The target is a DUF481 domain-containing protein from a Marinimicrobia bacterium, or possibly one domain of it.

Target sequence: MNLPFRVVLVLLSTNIYSQSIQNSFLTEANRSNYIKRGSLLSTSDIVQEIQSNKKVIVSYKVMNFDRDLLFAPVIAAKIKISWNLSFVGRTSAYNSQERSVQSYGWGLTFKPGKQLGNSPWNFSFNSGTYRSYQKVTSSSVTTSIYRSINISKIKCIIGYSASEIKASDYSQSGFEKKHSLKETISLLSIGTMLSYKSINVVPKLSFGSNLSISSVELQRQF

Starting minibinder: MSKMSLESLLAYYRILQAIKKEVEKILEEDPDDEEAKNPLEGLEAMEKIVKIMIAEHLEEEAKQ

The predicted pose of the binder on its target:
Amino acid sequence: MNLPFRVVLVLLSTNIYSQSIQNSFLTEANRSNYIKRGSLLSTSDIVQEIQSNKKVIVSYKVMNFDRDLLFAPVIAAKIKISWNLSFVGRTSAYNSQERSVQSYGWGLTFKPGKQLGNSPWNFSFNSGTYRSYQKVTSSSVTTSIYRSINISKIKCIIGYSASEIKASDYSQSGFEKKHSLKETISLLSIGTMLSYKSINVVPKLSFGSNLSISSVELQRQF
Amino acid sequence: MSKMSLESLLAYYRILQAIKKEVEKILEEDPDDEEAKNPLEGLEAMEKIVKIMIAEHLEEEAKQ
């Protein structure tokens, strides 16, 4: 039984297809979404805690930012530092609006409570950088709190995150003008954690005042 | 709170269904695979949530 391979094929197919149908446009409204997408990808977290007998989570995720219909890919790893502290690294590369995008980030996650306790809470701090072919750069910080809840046999995730994005855009005019953007984004998230052997699949939806994110993440613990 | 567009909801629903089909294939090959039943239940729960959001979206558009 090879569920991880099957799910990877689904997620890869979604990413490839969505990139092939993405229409490119450069307007003020689309610029804001373009910056938000790259910035939030760079601070995207792995919500799952590392099991007590494991040391690493490796993940592959696709994220769709509403109205763009682009399921952008993120590859990430979470490494246990201690029983209550883990380090996260992430990277993403894709094409959007006919521009190459690169992002990377890191983070820390903290589980409150006692060693061997079963706290349902998880706190995280994530920092990231996004770059689009030297025309747009951003740095972002996201602070998050997540709680797991079991409803019947289904493990659910509810969370809140606050992100601060600082970006510079040099893409306008032949005599380029720097456009600086500073935005704060709050997101409420819901999702489920679907486990099969050492594999987790995490479909999640996130909502803010002017932004919605849908994602599916495949994780494996070692 | 921002609402997801209908196009995004439909695309996301298709992804959930594709993953569910892969899990169902596992159960067809081994109906007693208890580990595969949990992902199926969770996928169905997420699909139900997405269906409700689609239905609400269509109702609101009909009022406009």

All the structures and binding effects described here come from computation, and none has been measured.

## Mutant 1: A18I+L43K

The A18I+L43K mutant is predicted to lose much of its affinity for the target. In the starting design, Ala18 on the binder's first helix rests against the target's Val10, and Leu43 on its second helix lies against the target's Leu194. The mutant has no reliable docked structure, so we can only infer what happens. Isoleucine may be too bulky for the space alanine fills, and lysine brings a charge to a hydrophobic contact. Either could be responsible, and the starting design remains the running best.

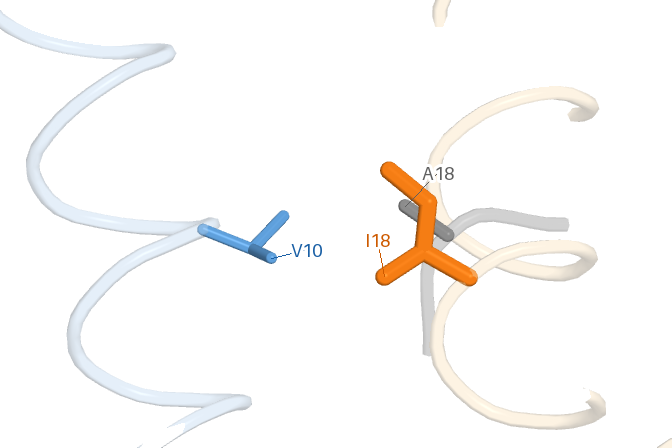
A18I beside the target's Val10, with the old side chain in gray, the new one in orange and target residues in blue. Here and below, any dashes link polar atoms that lie close in one sampled model; the description keeps to bonds found in a majority of the models.

## Mutant 2: E29W+D33E

With E29W+D33E, the model suggests the binder may well bind less avidly. Its Glu29, on the first helix, forms a salt bridge with the target's Arg6, which tryptophan only grazes. Its Asp33, in the loop between the helices, both leans on and hydrogen-bonds to the target's Tyr196. Glutamate stays against the ring but loses the bond, perhaps because the extra methylene misplaces the carboxylate. With polar interactions gone at both sites, I can't divide the cost between them. Neither substitution is kept.

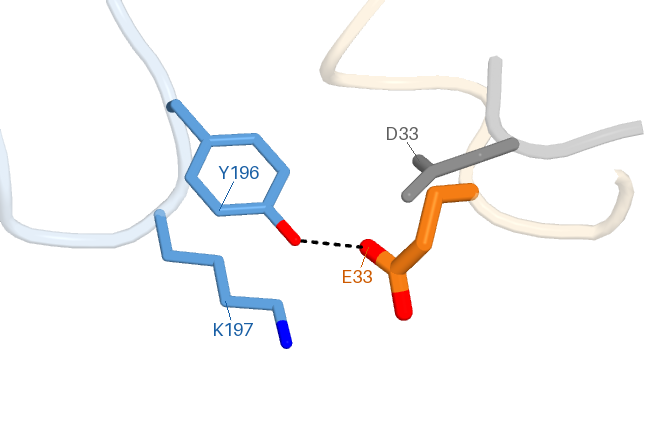
D33E with the target's Tyr196 and Lys197.

## Mutant 3: E22S+N38E

Against the running best, E22S+N38E is predicted to be about an equally good binder. Glu22, on the binder's first helix, makes another salt bridge to the target's Arg6; serine still touches the arginine but has no charge to pair with it. On the binder's second helix, position 38 only brushes the target's Lys153, whether it is asparagine or glutamate. The Glu22 bridge therefore looks dispensable here, unless the other substitution masks its loss. The running best is unchanged.

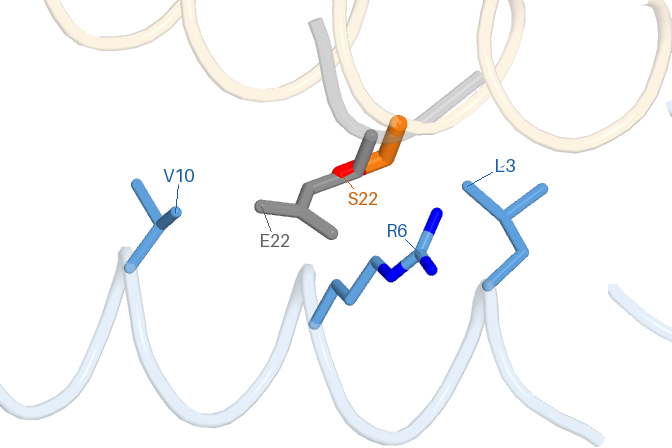
E22S with the target's Leu3, Arg6 and Val10.

## Mutant 4: E29L

With E29L in place, the binder plausibly binds worse, going by the prediction. Leucine gives up the salt bridge to the target's Arg6 and finds no lasting contact in return. The binder's Lys25 also now sits close to that arginine, positive against positive. Both tryptophan and leucine at position 29 have accompanied a predicted loss, which suggests that the acid helps offset the local positive charge in this design. Glu29 stays.

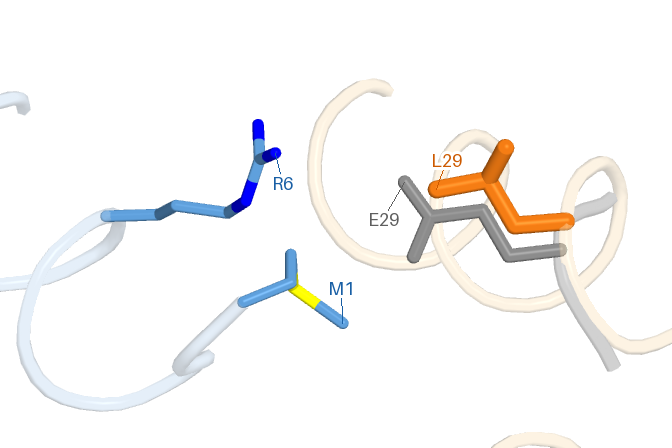
E29L with the target's Met1 and Arg6.

## Mutant 5: S8D

The S8D mutant is expected to suffer a large loss of affinity. Ser8, near the start of the binder's first helix, hydrogen-bonds to the target's Asn64 and Asp66, where a strand runs into a loop. The mutant cannot be placed on the target with confidence, but the chemistry offers a likely reason. A serine hydroxyl can donate a hydrogen bond to a carboxylate, whereas aspartate cannot, and it would set its own negative charge against the target's Asp66. Serine is retained.

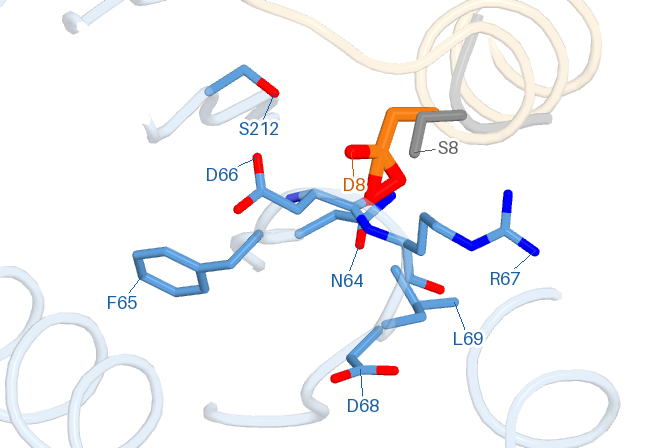
S8D beside the target's Asn64 through Leu69 and Ser212.

## Mutant 6: L16D

With L16D, the prediction is that the binder may well bind far less avidly. Leu16, midway along the binder's first helix, lies against Pro203 in a target strand. Again no trustworthy complex emerges. I suspect the cost is that of stripping water from a carboxylate next to a nonpolar ring that offers it no partner. Aspartate is also a poor helix former, so the binder's own fold could suffer. We stay with the starting design.

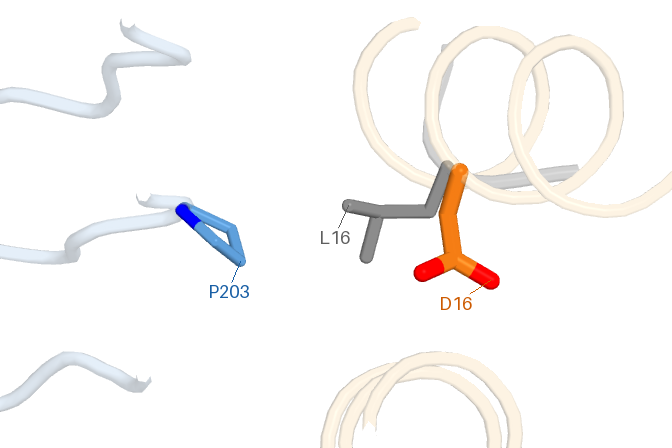
L16D next to the target's Pro203.

## Mutant 7: I15M+E35N

Compared with the running best, I15M+E35N is probably the stronger binder in the model. Ile15, on the binder's first helix, touches the target's Thr14 and Phe71. The longer, more flexible methionine keeps those contacts and reaches the target's Leu11, Val62 and Val216 as well, spanning helix and strands. The binder's Tyr12 also settles against the target's Phe71.

On the binder's second helix, Glu35 lies against the target's Tyr196 and Lys197 and hydrogen-bonds to the latter's backbone. Asparagine gives these up and just skims the target's Ser195. The methionine makes the more visible gain, but this mutant cannot tell us which substitution matters. Both are carried into the new running best.

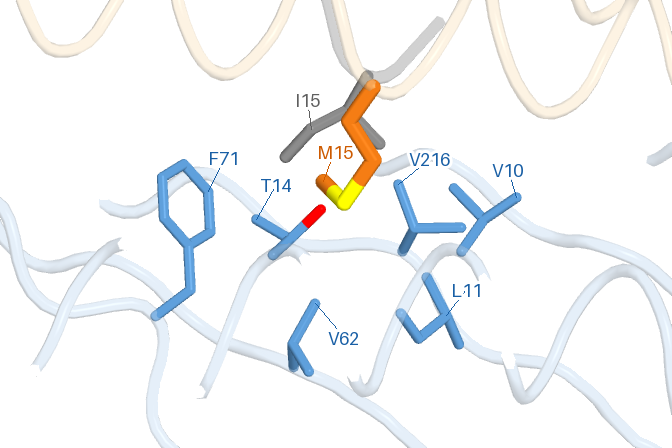
I15M among the target's Val10, Leu11, Thr14, Val62, Phe71 and Val216.

## Mutant 8: P39F

With P39F in place, the modelled binder plausibly binds better. Pro39, in the binder's second helix, touches only the target's Leu194. Phenylalanine spreads from there across the target's Ser195, Tyr196 and Val201, covering a largely hydrophobic patch of strand that proline leaves open. Restoring a backbone NH may also help the helix.

The binder's Glu29 loses its salt bridge to the target's Arg6 in this structure, so that bridge is evidently not required in every setting. As a lone substitution, P39F can take the credit, and it joins the running best.

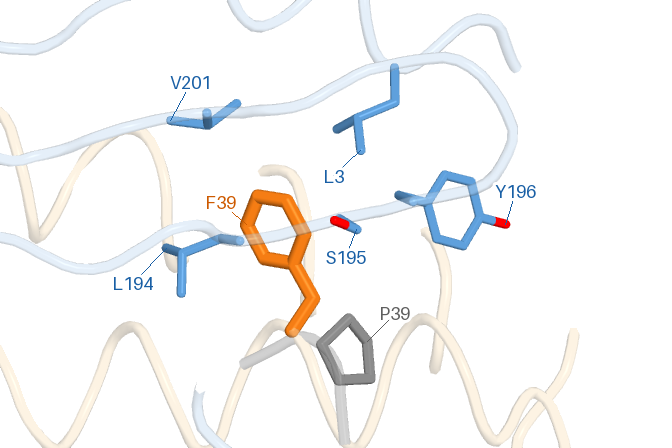
P39F with the target's Leu3, Leu194, Ser195, Tyr196 and Val201.

## Mutant 9: N38E+M46F

The N38E+M46F mutant is predicted to gain affinity. The binder's Asn38 is only marginally in touch with the target's Lys153, and glutamate there has no persistent partner. Further along the second helix, Met46 lies on the target's Pro203, Lys204 and Leu205. Phenylalanine covers these and extends to Gly191 and Thr192 on the neighboring target strand, where glycine's lack of a side chain presumably leaves room for a flat ring.

Nearby, the binder's Asn35 now hydrogen-bonds to the backbone of the target's Ser195 and Lys197, and its Phe39 reaches the target's Leu3. I lean toward the new ring as the explanation, though neither substitution is tested alone. Both go forward in the running best.

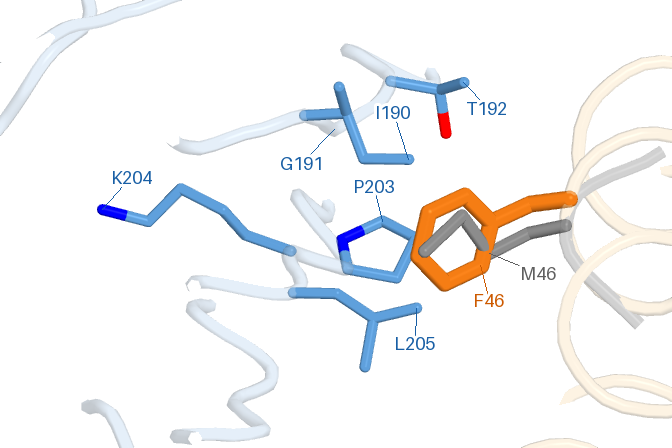
M46F over the target's Ile190 to Thr192 and Pro203 to Leu205.

## Mutant 10: I26L

With I26L, the binder is expected to bind much as before. Ile26, late in the binder's first helix, meets the target's Leu3. Leucine keeps that contact and also touches the target's Tyr196. The two side chains match in size and hydrophobicity, and the position seems indifferent to where the branch falls. Isoleucine stays in the running best.

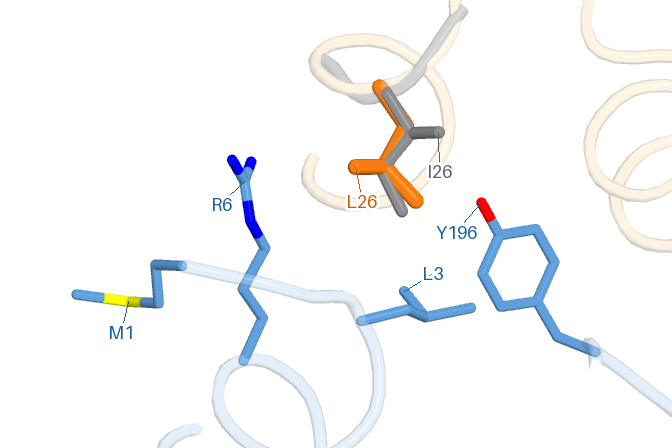
I26L with the target's Met1, Leu3, Arg6 and Tyr196.

## Mutant 11: Y12H

Next to the running best, Y12H is probably the weaker binder, as computed. Tyr12, on the binder's first helix, nestles among the target's Phe71, Leu205, Ser214, Ser215 and Val216, and hydrogen-bonds to the backbone of the target's Lys204 and Ser215. Histidine keeps only the contacts with Leu205 and Ser214. The smaller, more polar ring apparently can neither fill the site nor reach the backbone as the tyrosine hydroxyl does. Minor gains elsewhere don't compensate, and Tyr12 is kept.

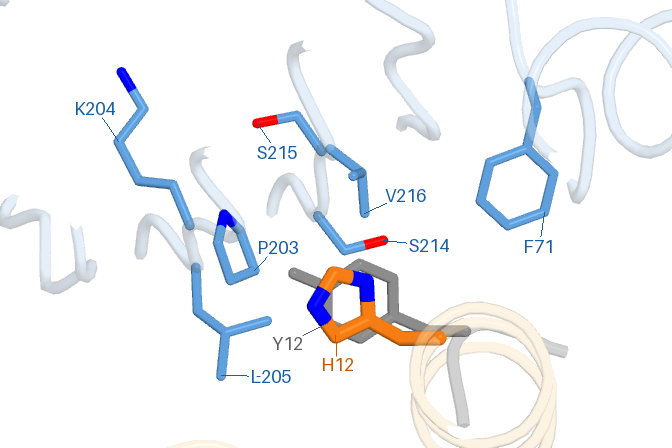
Y12H with the target's Phe71, Pro203 to Leu205 and Ser214 to Val216.

## Mutant 12: E7Q

With E7Q in place, the binder plausibly binds about the same, by the prediction. Glu7, at the start of the binder's first helix, makes glancing contact with Leu69 in a target loop, and glutamine sits against it more fully. The glutamate has no salt bridge to the target to lose, so its charge seems to matter little. The substitution is not adopted.

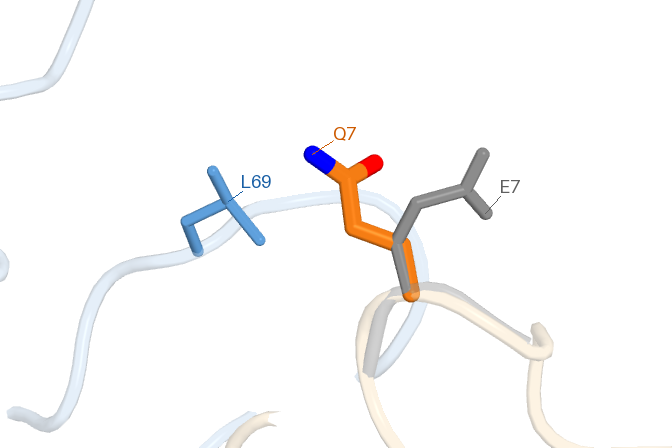
E7Q beside the target's Leu69.

## Mutant 13: E22L+F39H

The E22L+F39H mutant is predicted to lose a great deal of affinity, and it has no dependable bound structure. Leucine at binder position 22 cannot form the salt bridge to the target's Arg6. Histidine at position 39 puts a smaller, polar ring where phenylalanine covers the target's Leu3, Leu194, Ser195, Tyr196 and Val201. Since serine was tolerated at 22 and phenylalanine helped at 39, I suspect the histidine. Still, leucine is not serine, and the pair is not separated. Both are discarded.

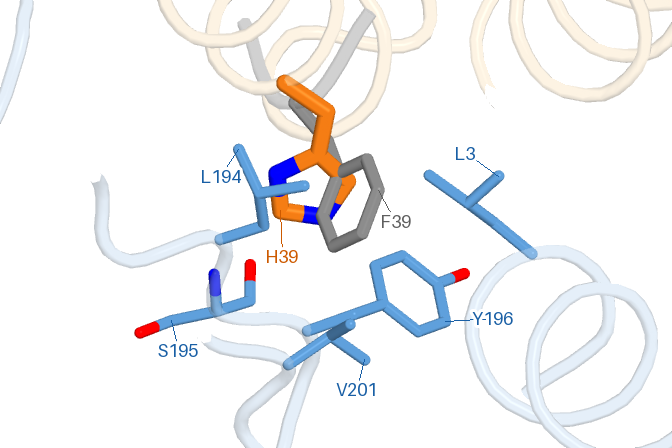
F39H with the target's Leu3, Leu194, Ser195, Tyr196 and Val201.

## Mutant 14: M15I

With M15I, the model indicates that the binder may well bind about as before. This restores the binder's original isoleucine, which touches the target's Thr14 and Phe71 but gives up its Leu11, Val62 and Val216. The contacts alone don't explain why that costs so little. Methionine's extra reach is not needed in this background, which cautions against crediting it for the gain in mutant 7. Met15 remains in the running best.

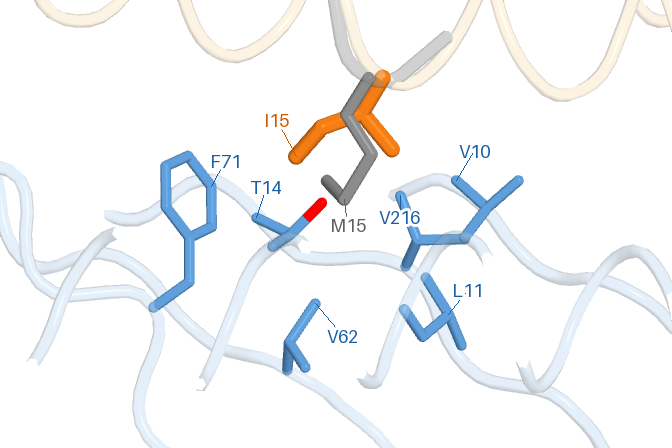
M15I among the target's Val10, Leu11, Thr14, Val62, Phe71 and Val216.

## Mutant 15: K25D

Set against the running best, K25D is predicted to be an equally good binder, or nearly so. Lys25, on the binder's first helix, is barely in contact with the target's Arg6, while aspartate forms a salt bridge with it. Opposite charges look like an improvement, but the binder's Glu22 already pairs with this arginine, and a further bridge may only repay its desolvation cost. The substitution is left out.

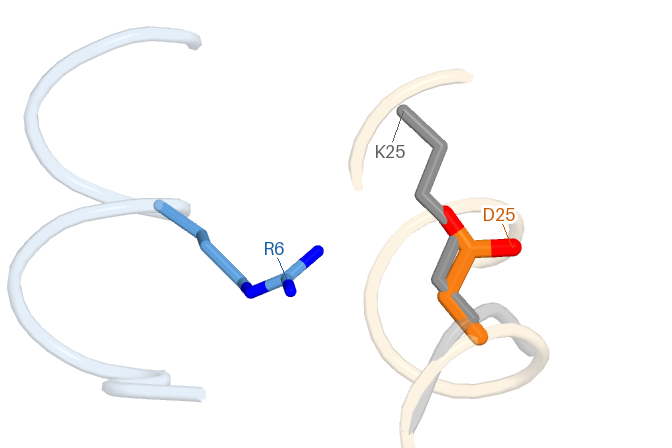
K25D next to the target's Arg6.

## What the target wants

The best design overall is mutant 9, which carries I15M+E35N+N38E+P39F+M46F and is predicted to bind far better than the starting design, with a confidently modelled interface.

Final sequence: MSKMSLESLLAYYRMLQAIKKEVEKILEEDPDDENAKEFLEGLEAFEKIVKIMIAEHLEEEAKQ

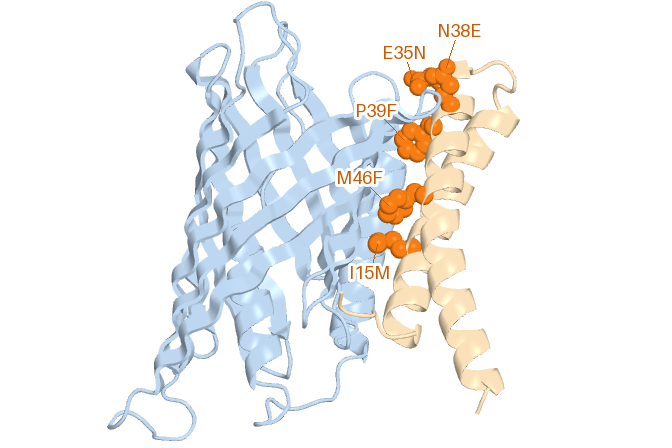
The final complex, with the target in pale blue, the binder in pale orange and the side chains that differ from the start as orange spheres.

The predictions favor broad hydrophobic cover of the target's strands, held by a few well-placed hydrogen bonds. On the binder's second helix, that means phenylalanine at 39, over the target's Leu194, Tyr196 and Val201, and probably at 46, over its Gly191 and Pro203. On the first helix, they favor tyrosine at 12, for both its ring and its reach to the target backbone, and a small hydrogen-bond donor at 8, facing the target's Asp66. Binder position 16 is best left as leucine, while 15 takes methionine or isoleucine and 26 takes either isoleucine or leucine. Ala18, Asp33 and Leu43 are worth keeping in the binder, though each was changed only as part of a pair.

The predictions argue against an acid at binder position 8 or 16 and histidine at 12, and less certainly against lysine at 43 or histidine at 39. Around the target's Arg6, they disfavor replacing the binder's Glu29 with a hydrophobic residue, at least in the starting design, but give no clear reward for adding another salt bridge.